# Side-chain swaps in a minibinder against a Dokdonia DinB superfamily protein

The target was a DinB superfamily protein from Dokdonia, or possibly one domain of it.

Target sequence: MTIQYYAQQLEAVNYKALWVGQNMMEKIEGISEYTAFTRPILELHSVAEIIGHMTASNIDIINKLKIHFKSQQVYQPEYWRSNEELKTIGWKQLKEDYEKSILSIIVLIGDKDDSLLEKTYREDNHKSVYPFEFAIEGVIHHTMYHLGQLGITIKLLIRKELHVQN

Starting binder sequence: PPYMNRPERRLYWPLLEIFIQRADELAANDSVSDENRIKVLKFIIENEAGNPETAAELVQLIEDILAQ

The two are predicted to dock like this:
Amino acid sequence: MTIQYYAQQLEAVNYKALWVGQNMMEKIEGISEYTAFTRPILELHSVAEIIGHMTASNIDIINKLKIHFKSQQVYQPEYWRSNEELKTIGWKQLKEDYEKSILSIIVLIGDKDDSLLEKTYREDNHKSVYPFEFAIEGVIHHTMYHLGQLGITIKLLIRKELHVQN
Amino acid sequence: PPYMNRPERRLYWPLLEIFIQRADELAANDSVSDENRIKVLKFIIENEAGNPETAAELVQLIEDILAQ
Repeated sequence: MTIQYYAQQLEAVNYKALWVGQNMMEKIEGISEYTAFTRPILELHSVAEIIGHMTASNIDIINKLKIHFKSQQVYQPEYWRSNEELKTIGWKQLKEDYEKSILSIIVLIGDKDDSLLEKTYREDNHKSVYPFEFAIEGVIHHTMYHLGQLGITIKLLIRKELHVQN
Repeated sequence: PPYMNRPERRLYWPLLEIFIQRADELAANDSVSDENRIKVLKFIIENEAGNPETAAELVQLIEDILAQ
């Protein structure tokens, strides 16, 4: 696999036509602020919580890349922030922050030689060493996983909204 | 941090494509109950499927729901 392949996959899962449904930006673009901060039930996550989680997870990979390139790291959010905290940021900004996180990864890797994929980062409190290919592919896999979660979450929210009239 | 960056990527990728397809089918199928949709989402939250065994169980759960 090449850097160009992974950059194209990151772009595809967020912005391009998929054969199995909507890409990430399509899935969240039409979601209102009210709906974005609504949990289907108290035990489940809202759309905003899931997007914030994905952003925080992407920033972890961004910072691993920045450490490798000896660049200044960025602020690392908590992986699961509450609806109350996320509401102070606002849904529009949360979508923009997510998009920026994906574009940052694409920019960081986009001009690099394919040998970057074999370079390593540390995980699990320096106990584990993984190649960057694993982390970059992991962003794509994590996005696909949460696309499925978001699709089902959104369907529940739409059904709940319709039942309010009944 | 719970993140899908484990070394099983080759075995895992076909399951993720199947999962997305099945999740999309589940979401689109108006005959599927809200209770069953919630069951799938609870499985996702409890497991954060980061390995092939958990991903296969998630796909099987969705397929069982779609069959009924």

All structures and outcomes here were computed, so statements about binding describe predicted interfaces that no experiment has tested.

## Candidate 1: P7M, L16Y, D24T, I38F

Swapping P7M, L16Y, D24T and I38F into the starting design, the first parent, was predicted to be very harmful. In the parent, Leu16 lay against the target's His141, Met144 and Tyr145, and Ile38 against its Ile41, Leu44 and Leu156. Aromatic rings may have crowded these sites, but the candidate could not be placed reliably, and no single swap could be blamed.

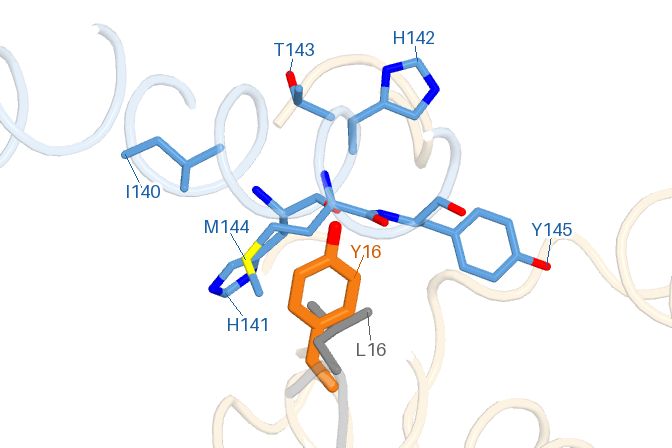
L16Y overlaid on the parent's pose, with the old side chain gray, the new one orange, and target residues including His141, Met144 and Tyr145 blue. Dashes in these pictures mark polar contacts in a single prediction; the discussion ignores those that don't recur across predictions.

## Candidate 2: L16I, A28I, R37K, I38V

L16I, A28I, R37K and I38V were predicted to be harmless, without improving on the parent. Binder Ile16 kept only target Met144, and Val38 only target Leu44. Lys37 rested on the target's Ile152, Lys155 and Leu156, as arginine had, but no longer lay near its Arg159. Less repulsion between positive charges may have offset the thinner packing.

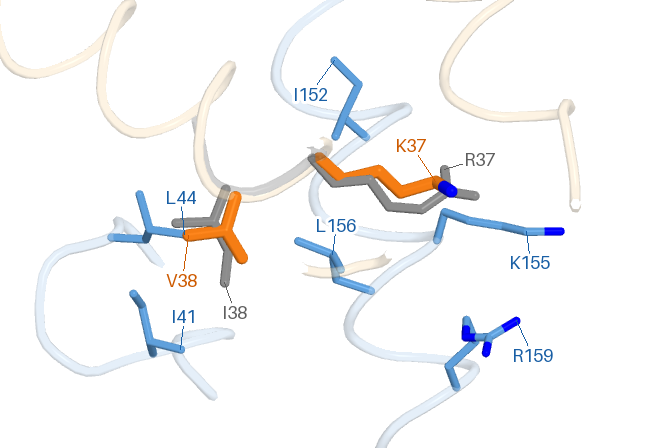
R37K and I38V beside target Ile41, Leu44, Ile152, Lys155, Leu156 and Arg159.

## Candidate 3: L26A, V32L, D34L, R37L

The calculation strongly disfavored L26A, V32L, D34L and R37L and gave no dependable complex. The parent's Leu26 and Arg37 had both covered target Ile152, while its Asp34 paired with target Arg159. Shortening the first two and removing the acid plausibly cost both packing and a salt bridge.

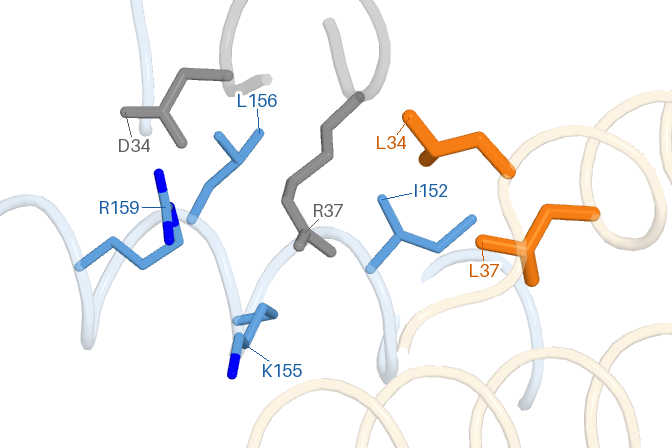
R37L and D34L overlaid on the parent's pose near target Ile152, Lys155, Leu156 and Arg159.

## Candidate 4: P1M, N5G, E57R

P1M, N5G and E57R brought a large predicted loss. Binder Pro1 and Asn5 had only grazed the target, and Glu57 had no lasting contact with it. The old contacts did not explain the result, and the new ones were too uncertain to read.

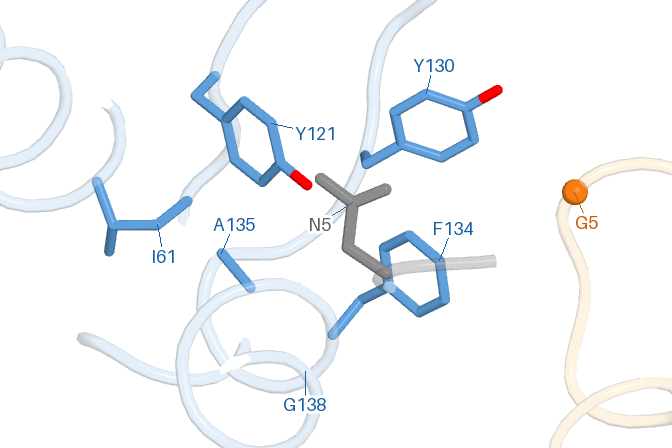
N5G superposed on the parent complex near target Ile61, Tyr121, Tyr130 and Phe134.

## Candidate 5: L16E, A27G, D30W, R37M

With L16E, A27G, D30W and R37M, the candidate was expected to be a much weaker binder. Its placement was unresolved, but the parent suggested several costs. L16E put a charge where leucine had met target Met144 and Tyr145, D30W removed a salt bridge to target Lys155, and glycine could have loosened the binder's first helix.

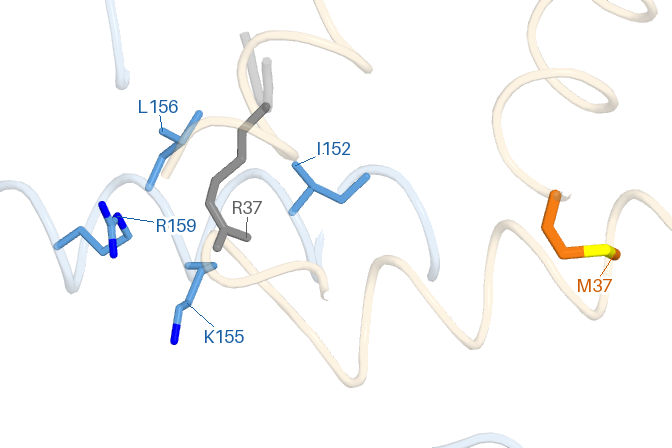
R37M overlaid on the parent's pose beside target Ile152, Lys155, Leu156 and Arg159.

## Candidate 6: P1M, E17K, I44M, A56R

P1M, E17K, I44M and A56R were together predicted to be helpful, and all four passed into the new parent. In the binder's second helix, Met44 kept isoleucine's contacts with target Tyr145 and Gln149 and added a backbone hydrogen bond to that tyrosine. Binder Lys17 reached target Trp19, and binder Met1 settled on target His142, whereas Arg56 had no steady partner. Long, flexible side chains may have reached surface that the old ones missed, though no swap was tested alone.

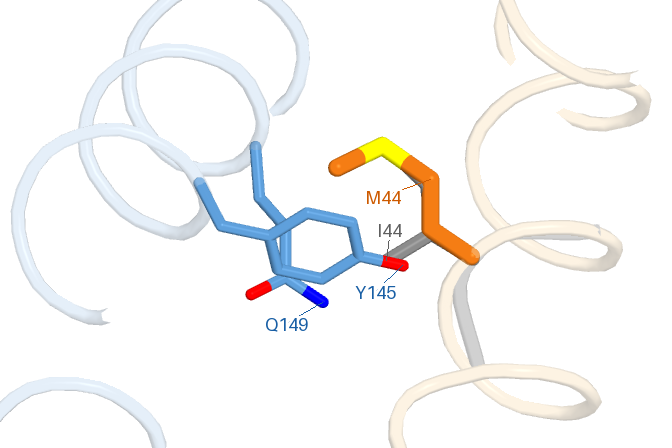
I44M with target Tyr145 and Gln149.

## Candidate 7: N5Y, W13E, D24T, E48N

N5Y, W13E, D24T and E48N were heavily disfavored by the calculation, which yielded no trustworthy binding mode. The parent's Trp13 had spread from the first helix over target Ile140, His141 and Met144. Trading that broad ring for a small acid was a likely cost, although the other swaps could have contributed.

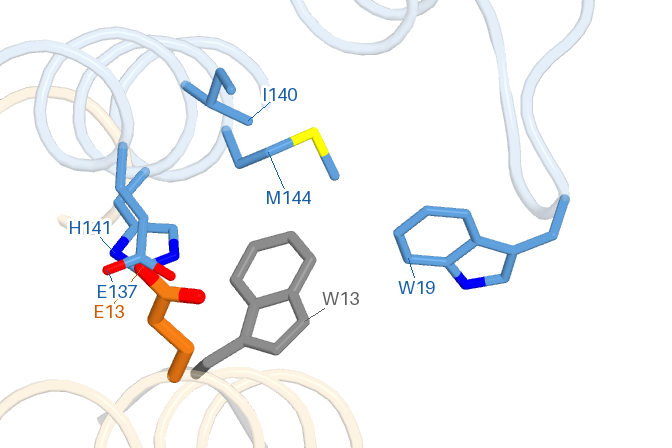
W13E superposed on the parent complex near target Trp19, Glu137, Ile140, His141 and Met144.

## Candidate 8: D24Q, A27G, I38F, L58I

A large predicted loss followed D24Q, A27G, I38F and L58I, and the new contacts could not be assigned. In the parent, Asp24 touched target Val20, and Ile38 sat among target Ile41, Leu44 and Leu156. I38F and A27G had each appeared in an earlier loss, making an oversized ring and a loosened helix both plausible causes.

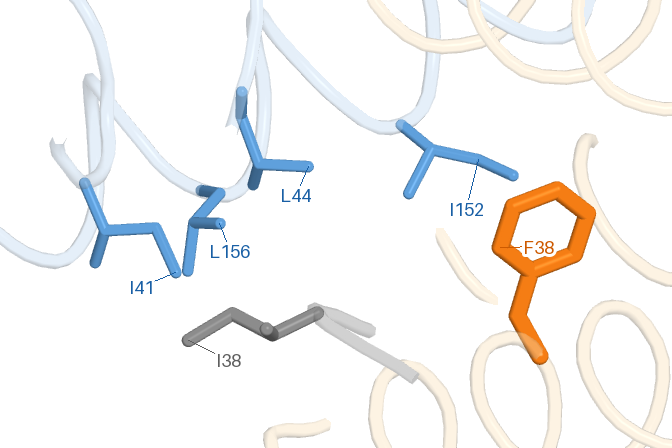
I38F overlaid on the parent's pose among target Ile41, Leu44, Ile152 and Leu156.

## Candidate 9: P14A, I20L, N36D

The calculation favored P14A, I20L and N36D, and this candidate became the parent. Binder Leu20 kept target Trp19 and Leu147 while exchanging Met144 for Val20. Binder positions 14 and 36 made no steady target contact before or after. Replacing proline, which lacks a backbone hydrogen-bond donor, may have steadied the first helix, so the gain could not be credited to leucine alone.

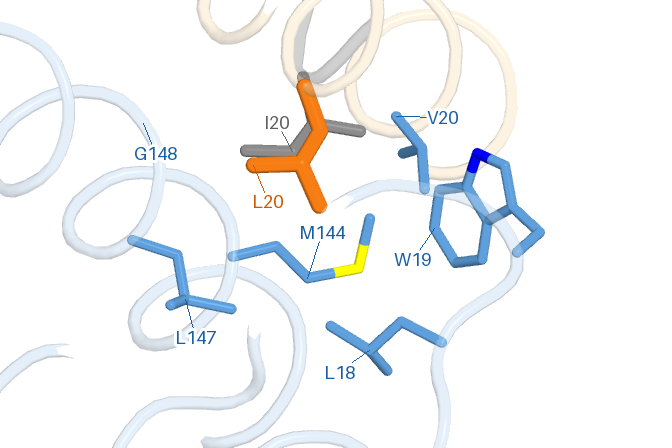
I20L among target Trp19, Val20, Met144 and Leu147.

## Candidate 10: Q21E, A27S, L41I

Q21E, A27S and L41I were predicted to be neutral and were not kept. Binder Glu21 gained a hydrogen bond to target Trp19. Ser27 retained the backbone hydrogen bond to target Lys155 but lost the packing there, and binder Ile41 held target Leu44 and Ile152 while losing Gln149. These small changes may have cancelled.

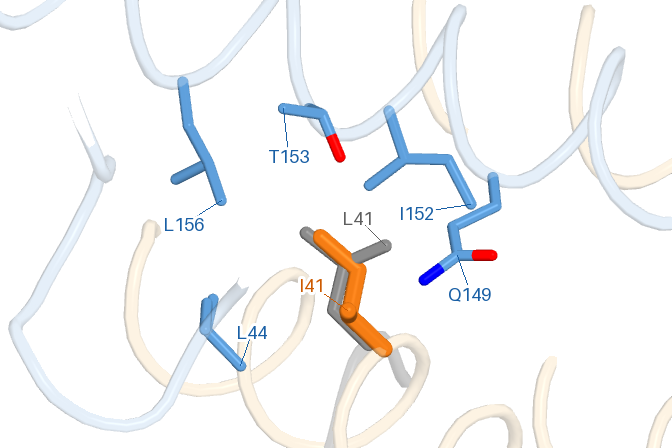
L41I beside target Leu44, Gln149 and Ile152.

## Candidate 11: K17E, L20I, D24N

The candidate with K17E, L20I and D24N was expected to bind about as well as the parent, which stayed. Binder Glu17 still lay on target Trp19, Ile20 traded that tryptophan for target Met144, and Asn24 hydrogen-bonded to the backbone of target Val20. Two swaps restored starting residues, suggesting that neither Lys17 nor Leu20 was essential to the binder, unless Asn24 compensated.

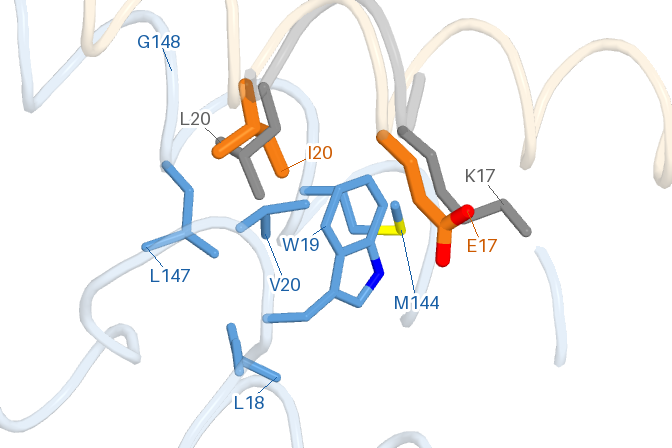
L20I and K17E near target Trp19, Val20, Met144 and Leu147.

## Candidate 12: Y12F, A23Q, L41V, A49S

Y12F, A23Q, L41V and A49S were predicted to be very harmful, with no credible docked arrangement. The parent's Ala23 fitted against target Gly148 and Ile152, a close approach that probably left little room for glutamine. Binder Tyr12, which had leaned on target His141, also lost its hydroxyl, offering another possible cause.

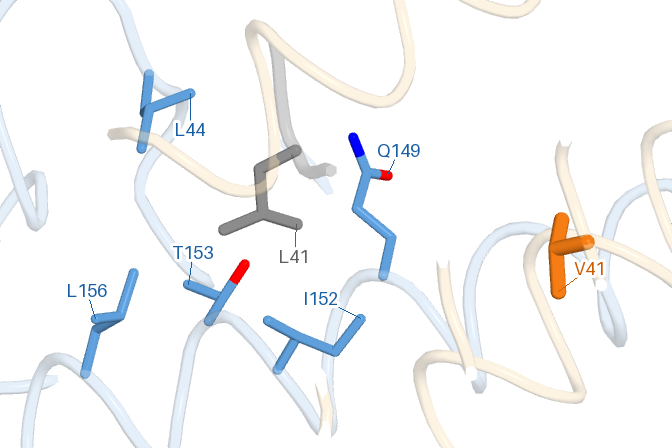
L41V superposed on the parent complex near target Leu44, Gln149 and Ile152.

## Candidate 13: D34Y, L41V, N47V, A49M

The calculation was indifferent to D34Y, L41V, N47V and A49M, so the parent was retained. Binder Tyr34 gave up the salt bridge to target Arg159 but hydrogen-bonded to the backbone of target Pro40. Val41 kept target Leu44 and Ile152 without Gln149. Its tolerance here argued against L41V as the sole cause of the preceding loss.

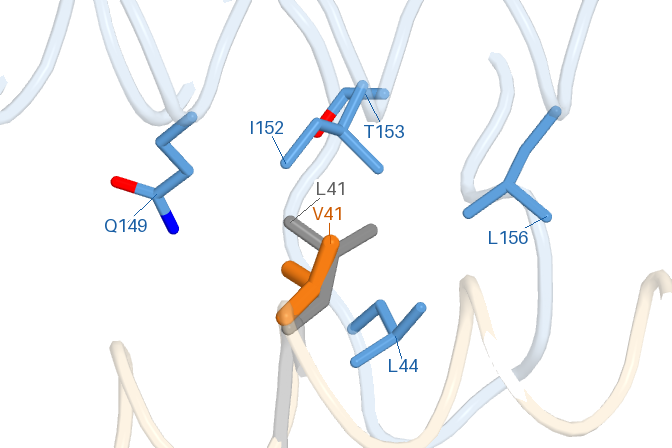
L41V with target Leu44, Gln149, Ile152, Thr153 and Leu156.

## Candidate 14: Y3F, Y12F, R37K

Y3F, Y12F and R37K produced a large predicted loss. The parent's Tyr3 had rested on target Tyr130, Pro131 and Phe134, and its Tyr12 on target His141. None of the three new side chains held a steady contact, and binder Arg9 and Leu16 lost packing too. Since R37K had been tolerated in candidate 2, the missing hydroxyls were the likelier cause, although neither had shown a hydrogen bond to the target.

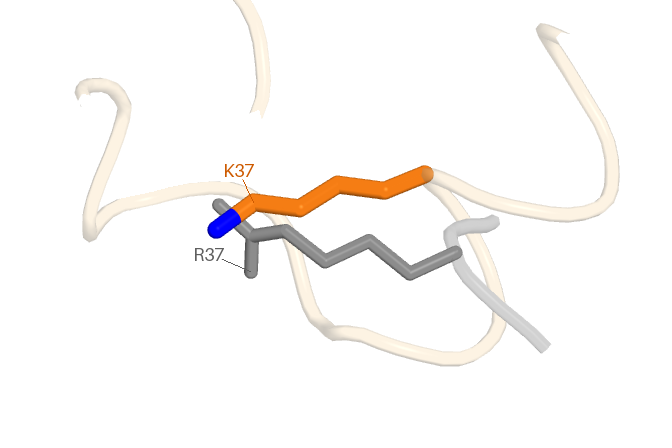
R37K with the parent overlaid on the candidate's pose and no target residue near enough to draw.

## Candidate 15: M1L, R10K, L41Q

M1L, R10K and L41Q were predicted to be harmless but were not carried forward. Binder Leu1 covered target Phe134 as methionine had, while Lys10 kept the salt bridge to target Glu137 and lost the one to Glu133. Binder Gln41 still touched target Leu44 and Ile152 and hydrogen-bonded to Thr153 and the Gln149 backbone, which perhaps paid for burying its amide.

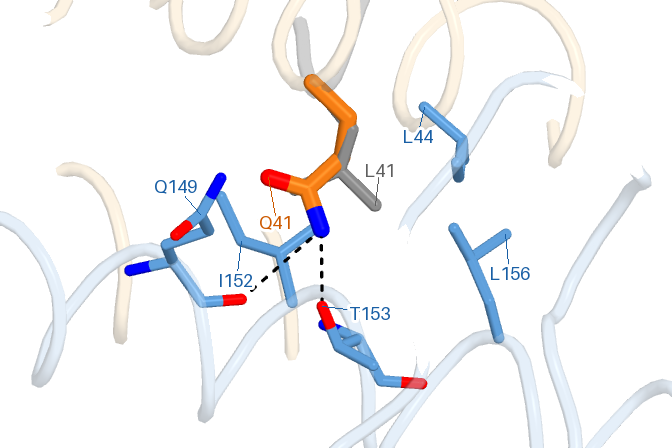
L41Q beside target Leu44, Gln149, Ile152 and Thr153.

## Candidate 16: R6N, Y12I, D24E, I38V

R6N, Y12I, D24E and I38V were expected to give a weaker binder. Asn6 lost the binder's salt bridge from that position to target Glu133, Ile12 only brushed target His141, and Val38 no longer reached target Ile41. Binder Tyr3 also slipped off target Tyr130 and Phe134. A new salt bridge from Glu24 to target Lys27 apparently could not cover these losses.

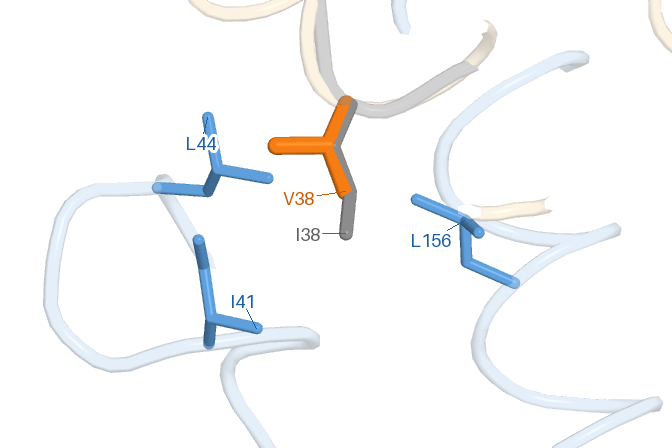
I38V with target Ile41, Leu44 and Leu156.

## Candidate 17: I38D, K42E, I45K, A49M

I38D, K42E, I45K and A49M gave neither a predicted gain nor a loss, leaving the parent in place. Binder Asp38 kept target Ile41 and Leu44 but lost Leu156. Lys45 left target Leu44, stayed on His45 and hydrogen-bonded to the Glu43 backbone. This edge of the interface may have been exposed enough to accept charges.

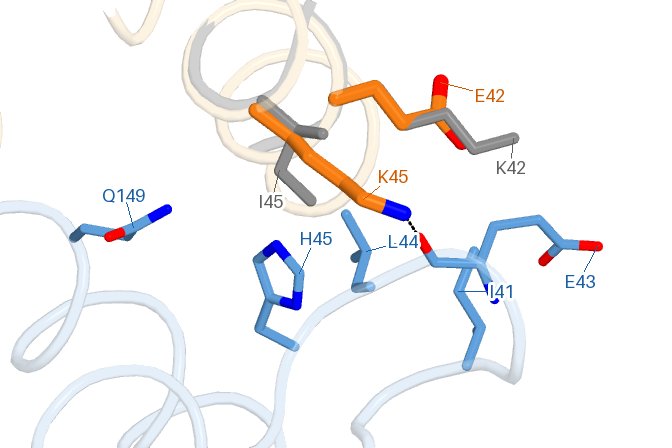
I45K and K42E near target Ile41, Glu43, Leu44 and His45.

## Candidate 18: W13K, L16I, D24I, L41K

The calculation strongly disfavored W13K, L16I, D24I and L41K. Binder Lys13 kept target His141 and hydrogen-bonded to target Tyr5, but lost tryptophan's contacts with Ile140 and Met144. The binder's Ile16, Ile24 and Lys41 retained their predecessors' partners. That pointed to the missing ring, as in candidate 7, though burying a charge at binder position 41 may also have hurt.

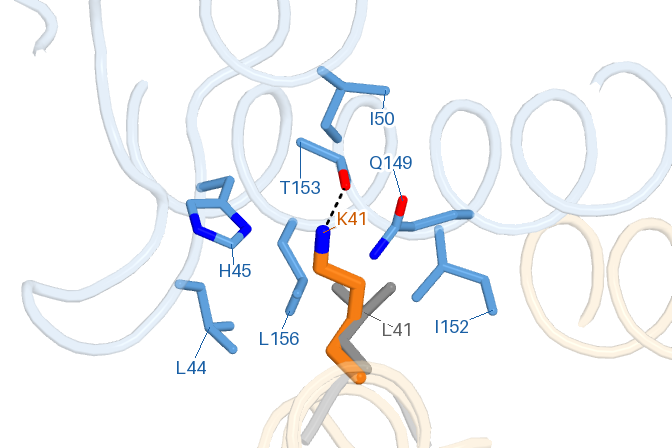
L41K among target Leu44, Gln149, Ile152 and Thr153.

## The design with P1M, P14A, E17K, I20L, N36D, I44M and A56R

Candidate 9, which inherited the swaps of candidate 6, was the best overall. It showed a large predicted gain over the start, and its interface was modelled with confidence.

Final binder sequence: MPYMNRPERRLYWALLKIFLQRADELAANDSVSDEDRIKVLKFMIENEAGNPETARELVQLIEDILAQ

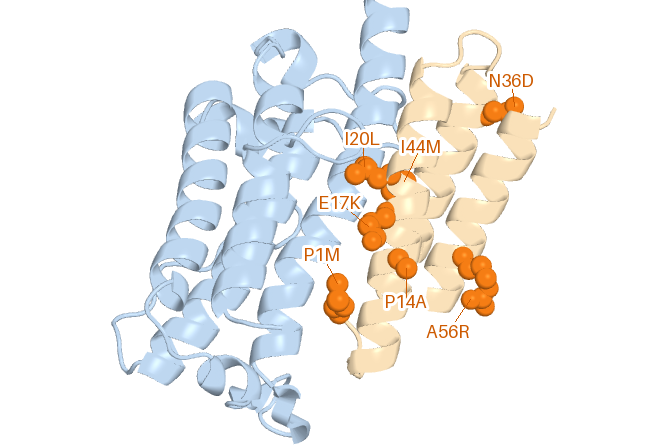
The whole final complex, with the target pale blue, the binder pale orange, and side chains that differ from the start as orange spheres.

## What the target wanted from a binder

The predictions favored a hydrophobic helix face along the target's Ile140 to Ile152. The binder supplied a broad ring at Trp13, an aliphatic side chain at Leu16, Phe19 against target Tyr145, and a small Ala23 opposite target Gly148. Leucine or isoleucine served at binder position 20, and both gains came in groups of swaps, one including Met44 against target Tyr145 and the other removing a helical proline.

At one end, the favored binder held Tyr3 and Tyr12 against the target and offered Arg6, Arg9 and Arg10 to the acidic patch of Glu133 and Glu137. At the other, its Leu26 and Arg37 covered target Ile152, while Asp30 and Asp34 paired with target Lys155 and Arg159. The second helix was more permissive, accepting isoleucine, valine or glutamine at position 41 and, in one combination, charges at 38 and 45.

The calculations disfavored candidates with a charge at binder position 13 or 16, an aromatic ring at 16 or 38, glutamine at 23, glycine at 27, or a replacement for Tyr3 or Tyr12. Each of these came with other swaps, so they were cautions rather than isolated effects.